The target is a TetR family transcriptional regulator from Rhodobacterales, possibly a single domain of it.

Target sequence: MSQTPPKPHHHGDLRAALIRAGIDILQTDGFHGLSLRKCAARAGVSHAAPAHHFDGLAGLKGAIAHHGLTLFREAMVAASKDETDDLARLKGICRGYLNFVAARPALFRLMFGFESHEIEKAAREIDDAVAYDVLRAACAPFVRKDLPAPILEAQVWSLIHGYATLYLTGNFLRDVHALPEQEAFDQVMAALDRMVSL

Starting antibody Fv, numbered sequentially along each chain: VH: DVQLQESGPGLVKPSQSLSLTCSVTGYSITNLYVDSWIRQFPGNKLEWMGYIMPFFGTGFNPSLKSRFSITRDTSKNQFFLKLNSVTTEDTATYYCTRGYLFLLPFAFWGQGTSVTVSS VL: DIQLTQTTSSLSASLGDRVTISCRASQDISKYLNWYQQKPDGTVKLLIYYADYLASGVPSRFTASGSGRDYSLAISNLEQEDIATYFCQQDHRRPFTFGGGTKLEIK

Structure prediction before any mutation:
Amino acid sequence: MSQTPPKPHHHGDLRAALIRAGIDILQTDGFHGLSLRKCAARAGVSHAAPAHHFDGLAGLKGAIAHHGLTLFREAMVAASKDETDDLARLKGICRGYLNFVAARPALFRLMFGFESHEIEKAAREIDDAVAYDVLRAACAPFVRKDLPAPILEAQVWSLIHGYATLYLTGNFLRDVHALPEQEAFDQVMAALDRMVSL
Amino acid sequence: DVQLQESGPGLVKPSQSLSLTCSVTGYSITNLYVDSWIRQFPGNKLEWMGYIMPFFGTGFNPSLKSRFSITRDTSKNQFFLKLNSVTTEDTATYYCTRGYLFLLPFAFWGQGTSVTVSS
Amino acid sequence: DIQLTQTTSSLSASLGDRVTISCRASQDISKYLNWYQQKPDGTVKLLIYYADYLASGVPSRFTASGSGRDYSLAISNLEQEDIATYFCQQDHRRPFTFGGGTKLEIK
């Protein structure tokens, strides 16, 4: 059996494999389980391979976080793409936001840097606002003279980010409402009706 | 009010790296801000170089993405530019800016610092 | 990349006049257009955001309008402190881009 598969010699092939391995490790081992060595082992490459693609663990974390923004966009699009009503589509964006956070809490922590208030080496990210553009598009139908696009975008993002953050900390689950999770989400997102209707 | 001040060398040799610091002072209601670098070439052309955001990492002008990096130290209220492999075409006045998430990336500007790239 | 064109590179006016500065985008930017004032000493200040909203502390004699590809800044009752170069800038798409500037002089 050949141990040398034919492949084009592109940096993106191995770099992408290491990033995917890192995302898998975050999913199985949590936020603190990530290391260059584990990523190399998971991707089936030498221990030295990551040093050719990333500036240490911080560089790998930055690349994984950047790719996480793509997965984040995909979750928001997937939750909204079949909605024909503009408000339902906007709420779908918010559902996709929460779906990503619930499914990938370690990746979400890495992307938002709750533990990194120090200098962060975030060079080499490309197109990191793709998720933001999905939000802009979902807000566009509701823009009016007294509700300019940047204000509406800030309001919607603040609402869903606040909900998602409270969701992850567990404090929201001790809510005096004692509602099922889906119903609690729907009741909080009902604020969107009031933001965009008047 | 927010005030920004650029600091760093005014002269850099070709092929070296340019490093600049932006120090931010003054009252701020929130830490939800976007920090950016903008440069102005001789002849007044302004170019956005890139930004760093609290939650979404960085964005870069594609013409600079392989040479430019931006980092932030929130404990010191500072952010930094690094531009590798400079040439005489990188001679410009460099501005740091601060804006608010979702509203405007360049609400507040530093005074600007002149950088000359010359052998 | 979205190109912004300010066809007037300089203009001259008298104190008390009204002037209008134009900015044209190479494509529809959906009012994601901002205006800045650069004083002769190089200091830069935000004037207008989202096509027609005044930034904090900006005098009401500054007004702006526009949609689609065409935007304008108007300055009424010109004062000596309005000697500056005025830039438009879009934040619709990355890379964010600036117009070439319009230098205003008071004669």

All structures and binding outcomes here are computed predictions, and none has been measured.

VH G57, in CDR-H2, makes no steady target contact, while VH L103, in CDR-H3, rests on target P150 and I151. How would you rate G to N at position 57 with L to F at position 103?

Prediction: Harmful, most likely. The variant has no reliable pose, so its contacts are unknown. Either larger side chain could crowd the interface. The starting design remains the baseline.

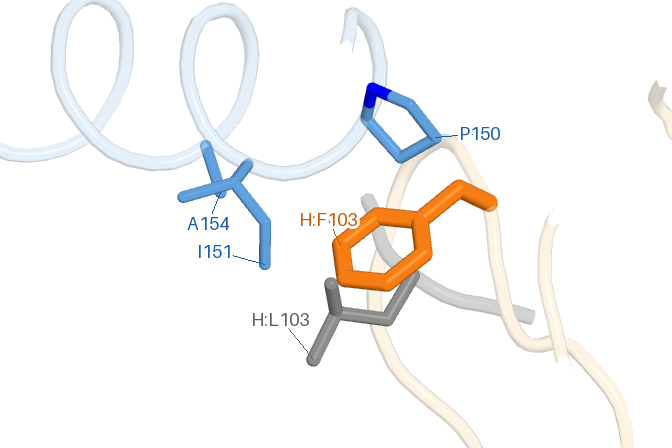
VH L to F at position 103 near target P150, I151 and A154, with the old side chain gray, the new one orange and target residues blue. The close-ups each come from a single predicted structure, whose polar contacts are dashed; the discussion ignores those that don't recur across predictions.

VH F56 lies against target F112 and W157. VL Y32, in CDR-L1, touches target R136 and A149 and hydrogen-bonds to E153. Are F to N at VH position 56 and Y to W at VL position 32 harmful or helpful to the complex?

Prediction: Very harmful. No dependable pose emerges. N gives up an aromatic ring and W lacks the hydroxyl of Y, so both contact patches may suffer. The baseline stands.

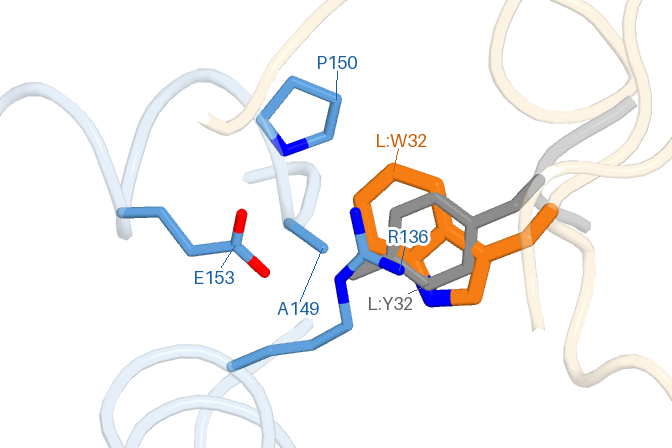
VL Y to W at position 32, with target R136, A149, P150 and E153.

VH F60 contacts target loop residues R124 and E125, and VH F102 contacts target Y132, A154 and W157. Is binding gained or reduced with F to P at position 60 and F to L at position 102?

Prediction: Reduced, and the binder's placement is uncertain. P may constrain the CDR-H2 backbone, and L offers less surface to the target's aromatic rings. Neither is kept.

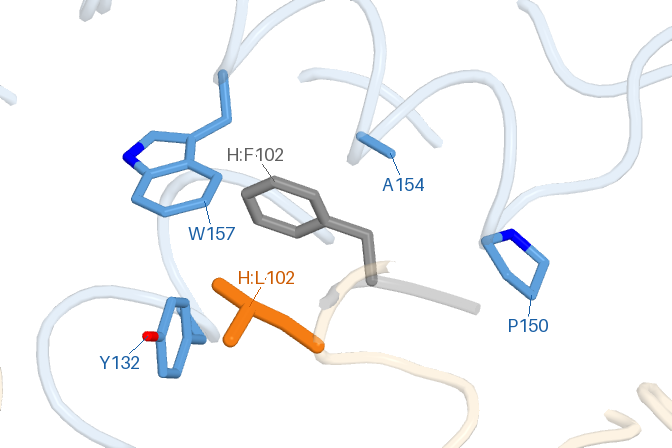
VH F to L at position 102, with target Y132, P150, A154 and W157.

VL K31 has no lasting target contact, and VL H92, in CDR-L3, hydrogen-bonds through its backbone to target R136. How would you rate K to D at position 31 with H to L at position 92?

Prediction: Strongly beneficial, most likely. D31 also makes no steady contact and L92 keeps the backbone bond, so the local contacts do not explain the gain. Elsewhere, VH T58 forms hydrogen bonds with target D128 and A129, while VH F56 leaves target F112 and VH L103 leaves target I151. The interface may have settled differently. Both substitutions enter the baseline.

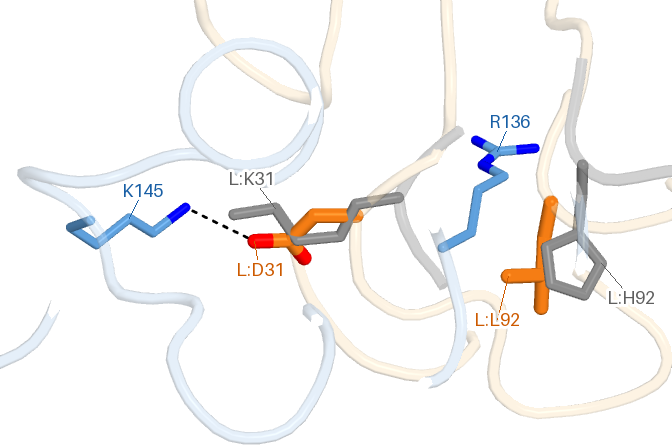
VL H to L at position 92 and K to D at position 31, with target R136 and K145.

VH F55 sits against target F112 and W157, and VL Y32 still meets target R136, A149 and E153. Are F to W at VH position 55 and Y to G at VL position 32 harmful or helpful?

Prediction: Very harmful. W55 keeps the same partners, but G32 loses its hold on the target, and VH F60 loses a backbone hydrogen bond to target D127. Removing the ring and hydroxyl of Y32 is the likelier cause, though W55 is not tested alone. The baseline is unchanged.

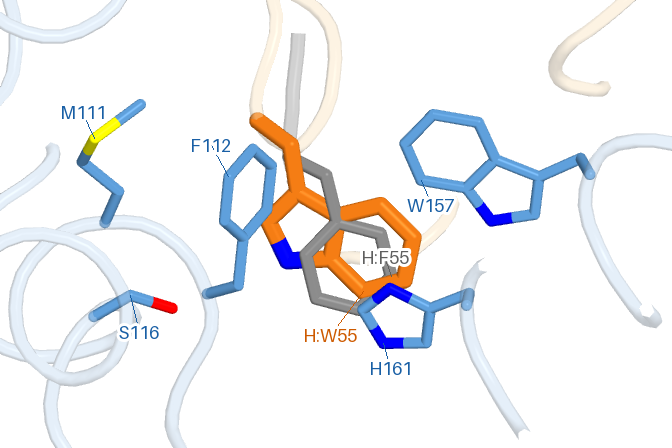
VH F to W at position 55, with target M111, F112, S116, W157 and H161.

VH P54 only grazes target E120, and VH F56 now rests on target Y132 and W157. Is binding gained or reduced with P to K at position 54 and F to W at position 56?

Prediction: Gained. K54 merely brushes target S116, H117 and E120, whereas W56 reaches F72, A131 and L135 as well as Y132 and W157. VH F102 also picks up target P150. The larger ring plausibly fills a hydrophobic pocket more completely, although K54 may contribute. This variant becomes the baseline.

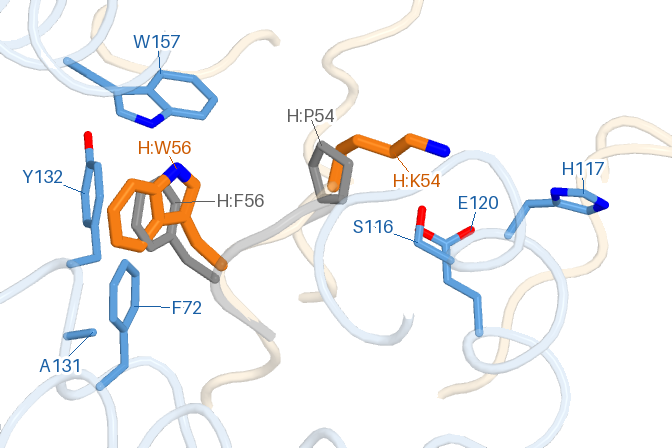
VH F to W at position 56 and P to K at position 54, with target F72, S116, H117, E120, A131, Y132 and W157.

VH K54 lightly touches target S116, H117 and E120, while VH F55 lies on target F112, S116 and W157. How would you rate K to T at position 54 with F to Y at position 55?

Prediction: Beneficial, most likely. T54 just grazes target E120, and Y55 keeps the partners of F55. VH T58 gains target R124, and VH F102 loses P150. Y preserves the aromatic packing, but these small shifts do not clearly account for the improvement. Both substitutions are carried forward.

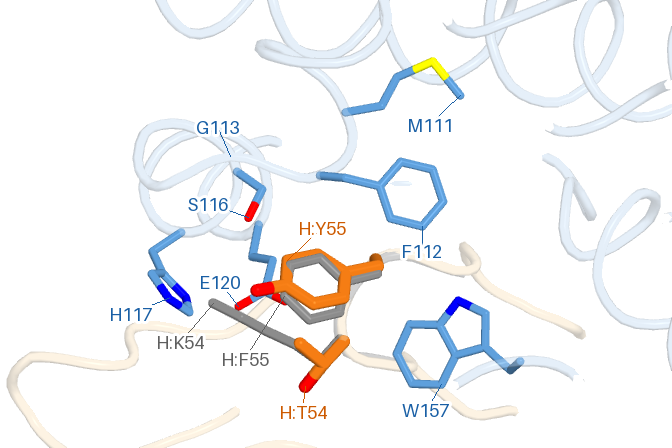
VH F to Y at position 55 and K to T at position 54, with target M111, F112, G113, S116, H117, E120 and W157.

Neither VH P105, in CDR-H3, nor VL F96, in CDR-L3, touches the target consistently. Are P to A at VH position 105 and F to W at VL position 96 harmful or helpful?

Prediction: Very harmful. The new residues also stay off the target, yet VH T74 loses its hydrogen bond to target E120 and VL Y50 loses target P150. The effect is probably indirect, through loop shape or the fit between VH and VL. The baseline stays.

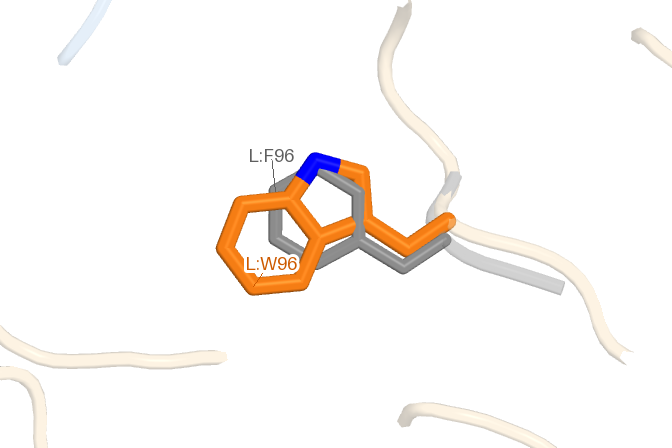
VL F to W at position 96, with no target residue near enough to draw.

VH Y55 covers target F112, S116 and W157, and VL R94 forms salt bridges with target D127 and D133. Is binding gained or reduced with Y to S at VH position 55 and R to L at VL position 94?

Prediction: Greatly reduced, with no trustworthy pose. S is too small to replace the ring, and L has no charge to pair with the acidic residues. Either loss could be responsible, and both substitutions are dropped.

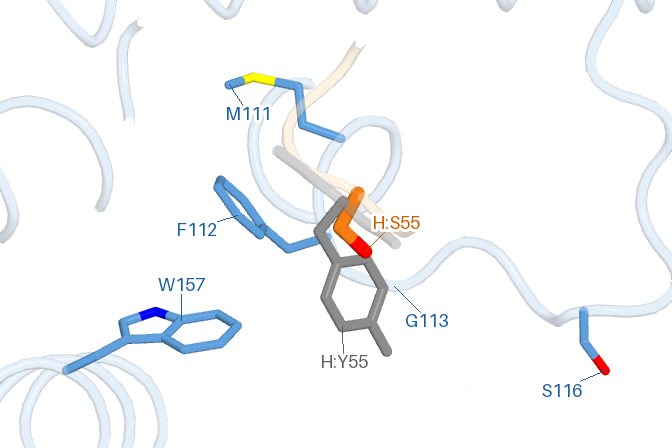
VH Y to S at position 55, with target M111, F112, G113, S116 and W157.

VH W56 nestles among target F72, Y97, F112, A131, Y132, L135 and W157, while VH F60 lies along target E125, I126 and D127. How would you rate W to L at position 56 with F to Y at position 60?

Prediction: Very harmful, most likely. The complex has no well-defined pose. L probably underfills the aromatic pocket, though the hydroxyl added at position 60 could also interfere. The baseline holds.

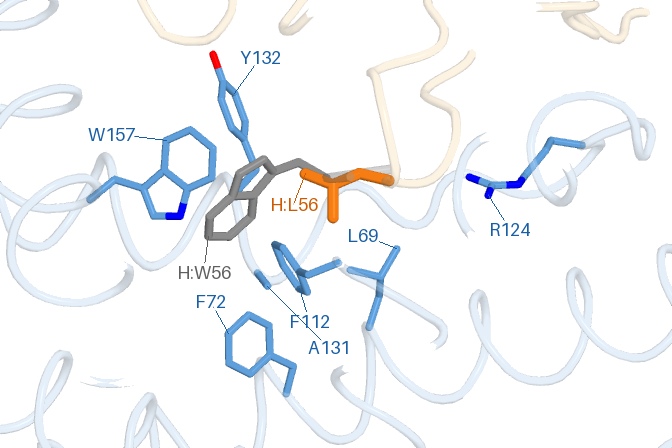
VH W to L at position 56, overlaid on the baseline's pose, with target L69, F72, F112, R124, A131, Y132 and W157.

VH G59 brushes target D127, and VL D52, in CDR-L2, forms a salt bridge with target K145. Are G to H at VH position 59 and D to E at VL position 52 harmful or helpful?

Prediction: Very harmful. H59 hydrogen-bonds to the backbone of target D127 and touches V130, but E52 loses the salt bridge. VH T58 also loses hydrogen bonds to target I126 and D128, and VH W56 loses L135. H may push the neighboring loops out of register, while E, despite keeping the charge, may be too long. Neither is retained.

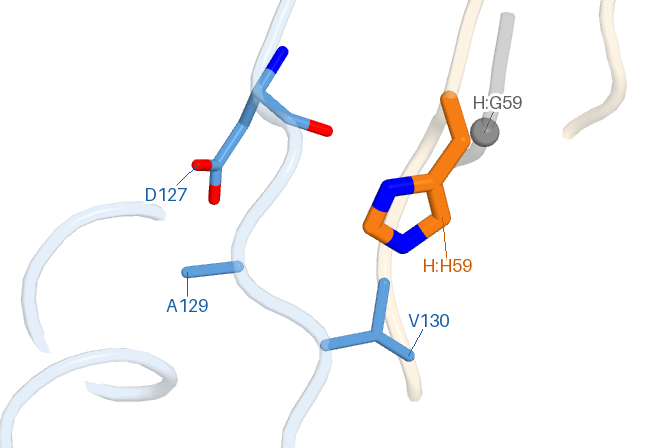
VH G to H at position 59, with target D127, A129 and V130.

VH F60 spans target E125, I126 and D127, and VL L92 by now only skims target R136. Is binding gained or reduced with F to M at VH position 60 and L to T at VL position 92?

Prediction: Reduced. M60 holds only target I126, and T92 still skims R136. VH F102 gains target P150 and VL R94 gains A129, but VH W56 and F102 both lose L135. A flexible M may cover the target loop less well than a flat ring. The baseline is kept.

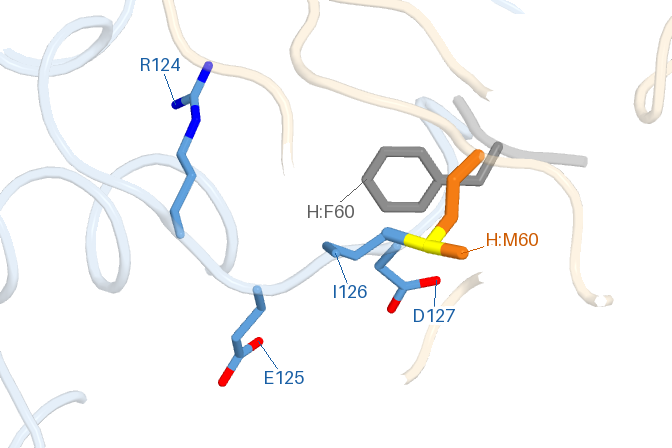
VH F to M at position 60, with target R124, E125, I126 and D127.

VH W56 occupies the pocket that includes target F72, Y132 and W157, and VH F102 meets target Y132, L135, E153 and W157. How would you rate W to I at position 56 with F to Y at position 102?

Prediction: Very harmful, most likely. No reliable pose is found. Branched I cannot match the broad face of W, and Y102 may bring a hydroxyl into largely nonpolar surroundings. Their effects cannot be separated, and the baseline remains.

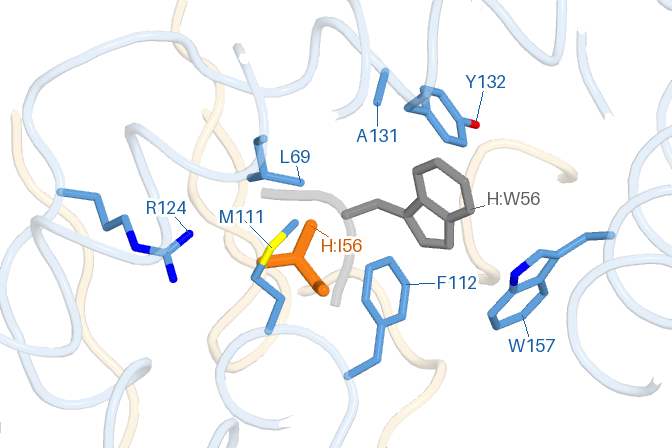
VH W to I at position 56, overlaid on the baseline's pose, with target L69, M111, F112, R124, A131, Y132 and W157.

VH T54 grazes target E120, and VH W56 contacts target F72, Y97, F112, A131, Y132, L135 and W157. Are T to F at position 54 and W to F at position 56 harmful or helpful?

Prediction: Very harmful. F54 only brushes target F114 and E120, and F56 touches just L69, F112 and W157. VH M53 loses target Y132, and VH T58 loses hydrogen bonds to target I126 and D128. The smaller ring seems to fill the pocket less well, though bulk at position 54 may also displace CDR-H2. Both are discarded.

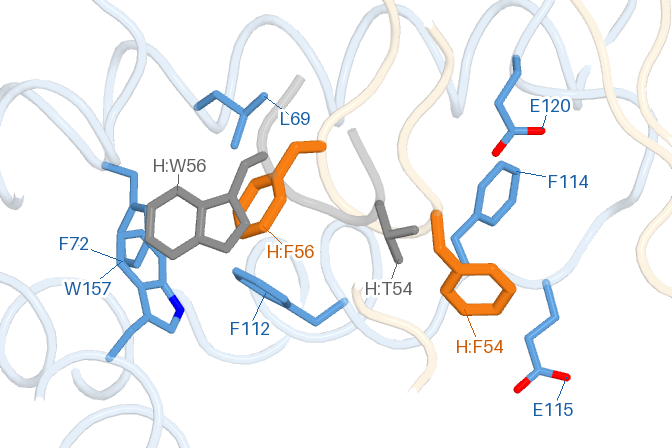
VH W to F at position 56 and T to F at position 54, with target L69, F72, F112, F114, E115, E120 and W157.

The best design overall carries VH T54, Y55 and W56 with VL D31 and L92. It has a confidently modelled interface and is predicted to bind far better than the start.

Final sequence: VH: DVQLQESGPGLVKPSQSLSLTCSVTGYSITNLYVDSWIRQFPGNKLEWMGYIMTYWGTGFNPSLKSRFSITRDTSKNQFFLKLNSVTTEDTATYYCTRGYLFLLPFAFWGQGTSVTVSS VL: DIQLTQTTSSLSASLGDRVTISCRASQDISDYLNWYQQKPDGTVKLLIYYADYLASGVPSRFTASGSGRDYSLAISNLEQEDIATYFCQQDLRRPFTFGGGTKLEIK

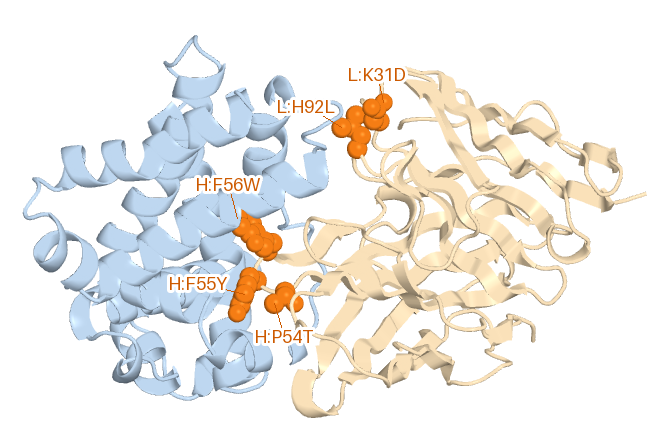
The whole final complex, with the target pale blue, the binder pale orange and side chains that differ from the start as orange spheres.

The predictions favor an aromatic core against this target: W at VH 56 in the pocket lined by target F72, Y132, L135 and W157, Y or F at VH 55 against target F112, and F at VH 102 beside target Y132 and W157. Along the target loop from R124 to A129, they favor the hydrogen bonds of VH T58, a small residue at VH 59 and F at VH 60. VH L103 covers target P150 and I151, and framework residues VH 71 to 74 add contacts around target E120 and K121.

On VL, the favored design pairs Y32 with target E153 and R136, D52 with target K145, and R94 with target D127 and D133. It also keeps VL D31 and L92, whose joint benefit is unexplained. The predictions argue against shrinking the aromatic anchors, breaking the salt bridges, or assuming that residues off the interface, such as VH P105 and VL F96, are free to change. Because every variant pairs substitutions, the preference at any single position remains an inference.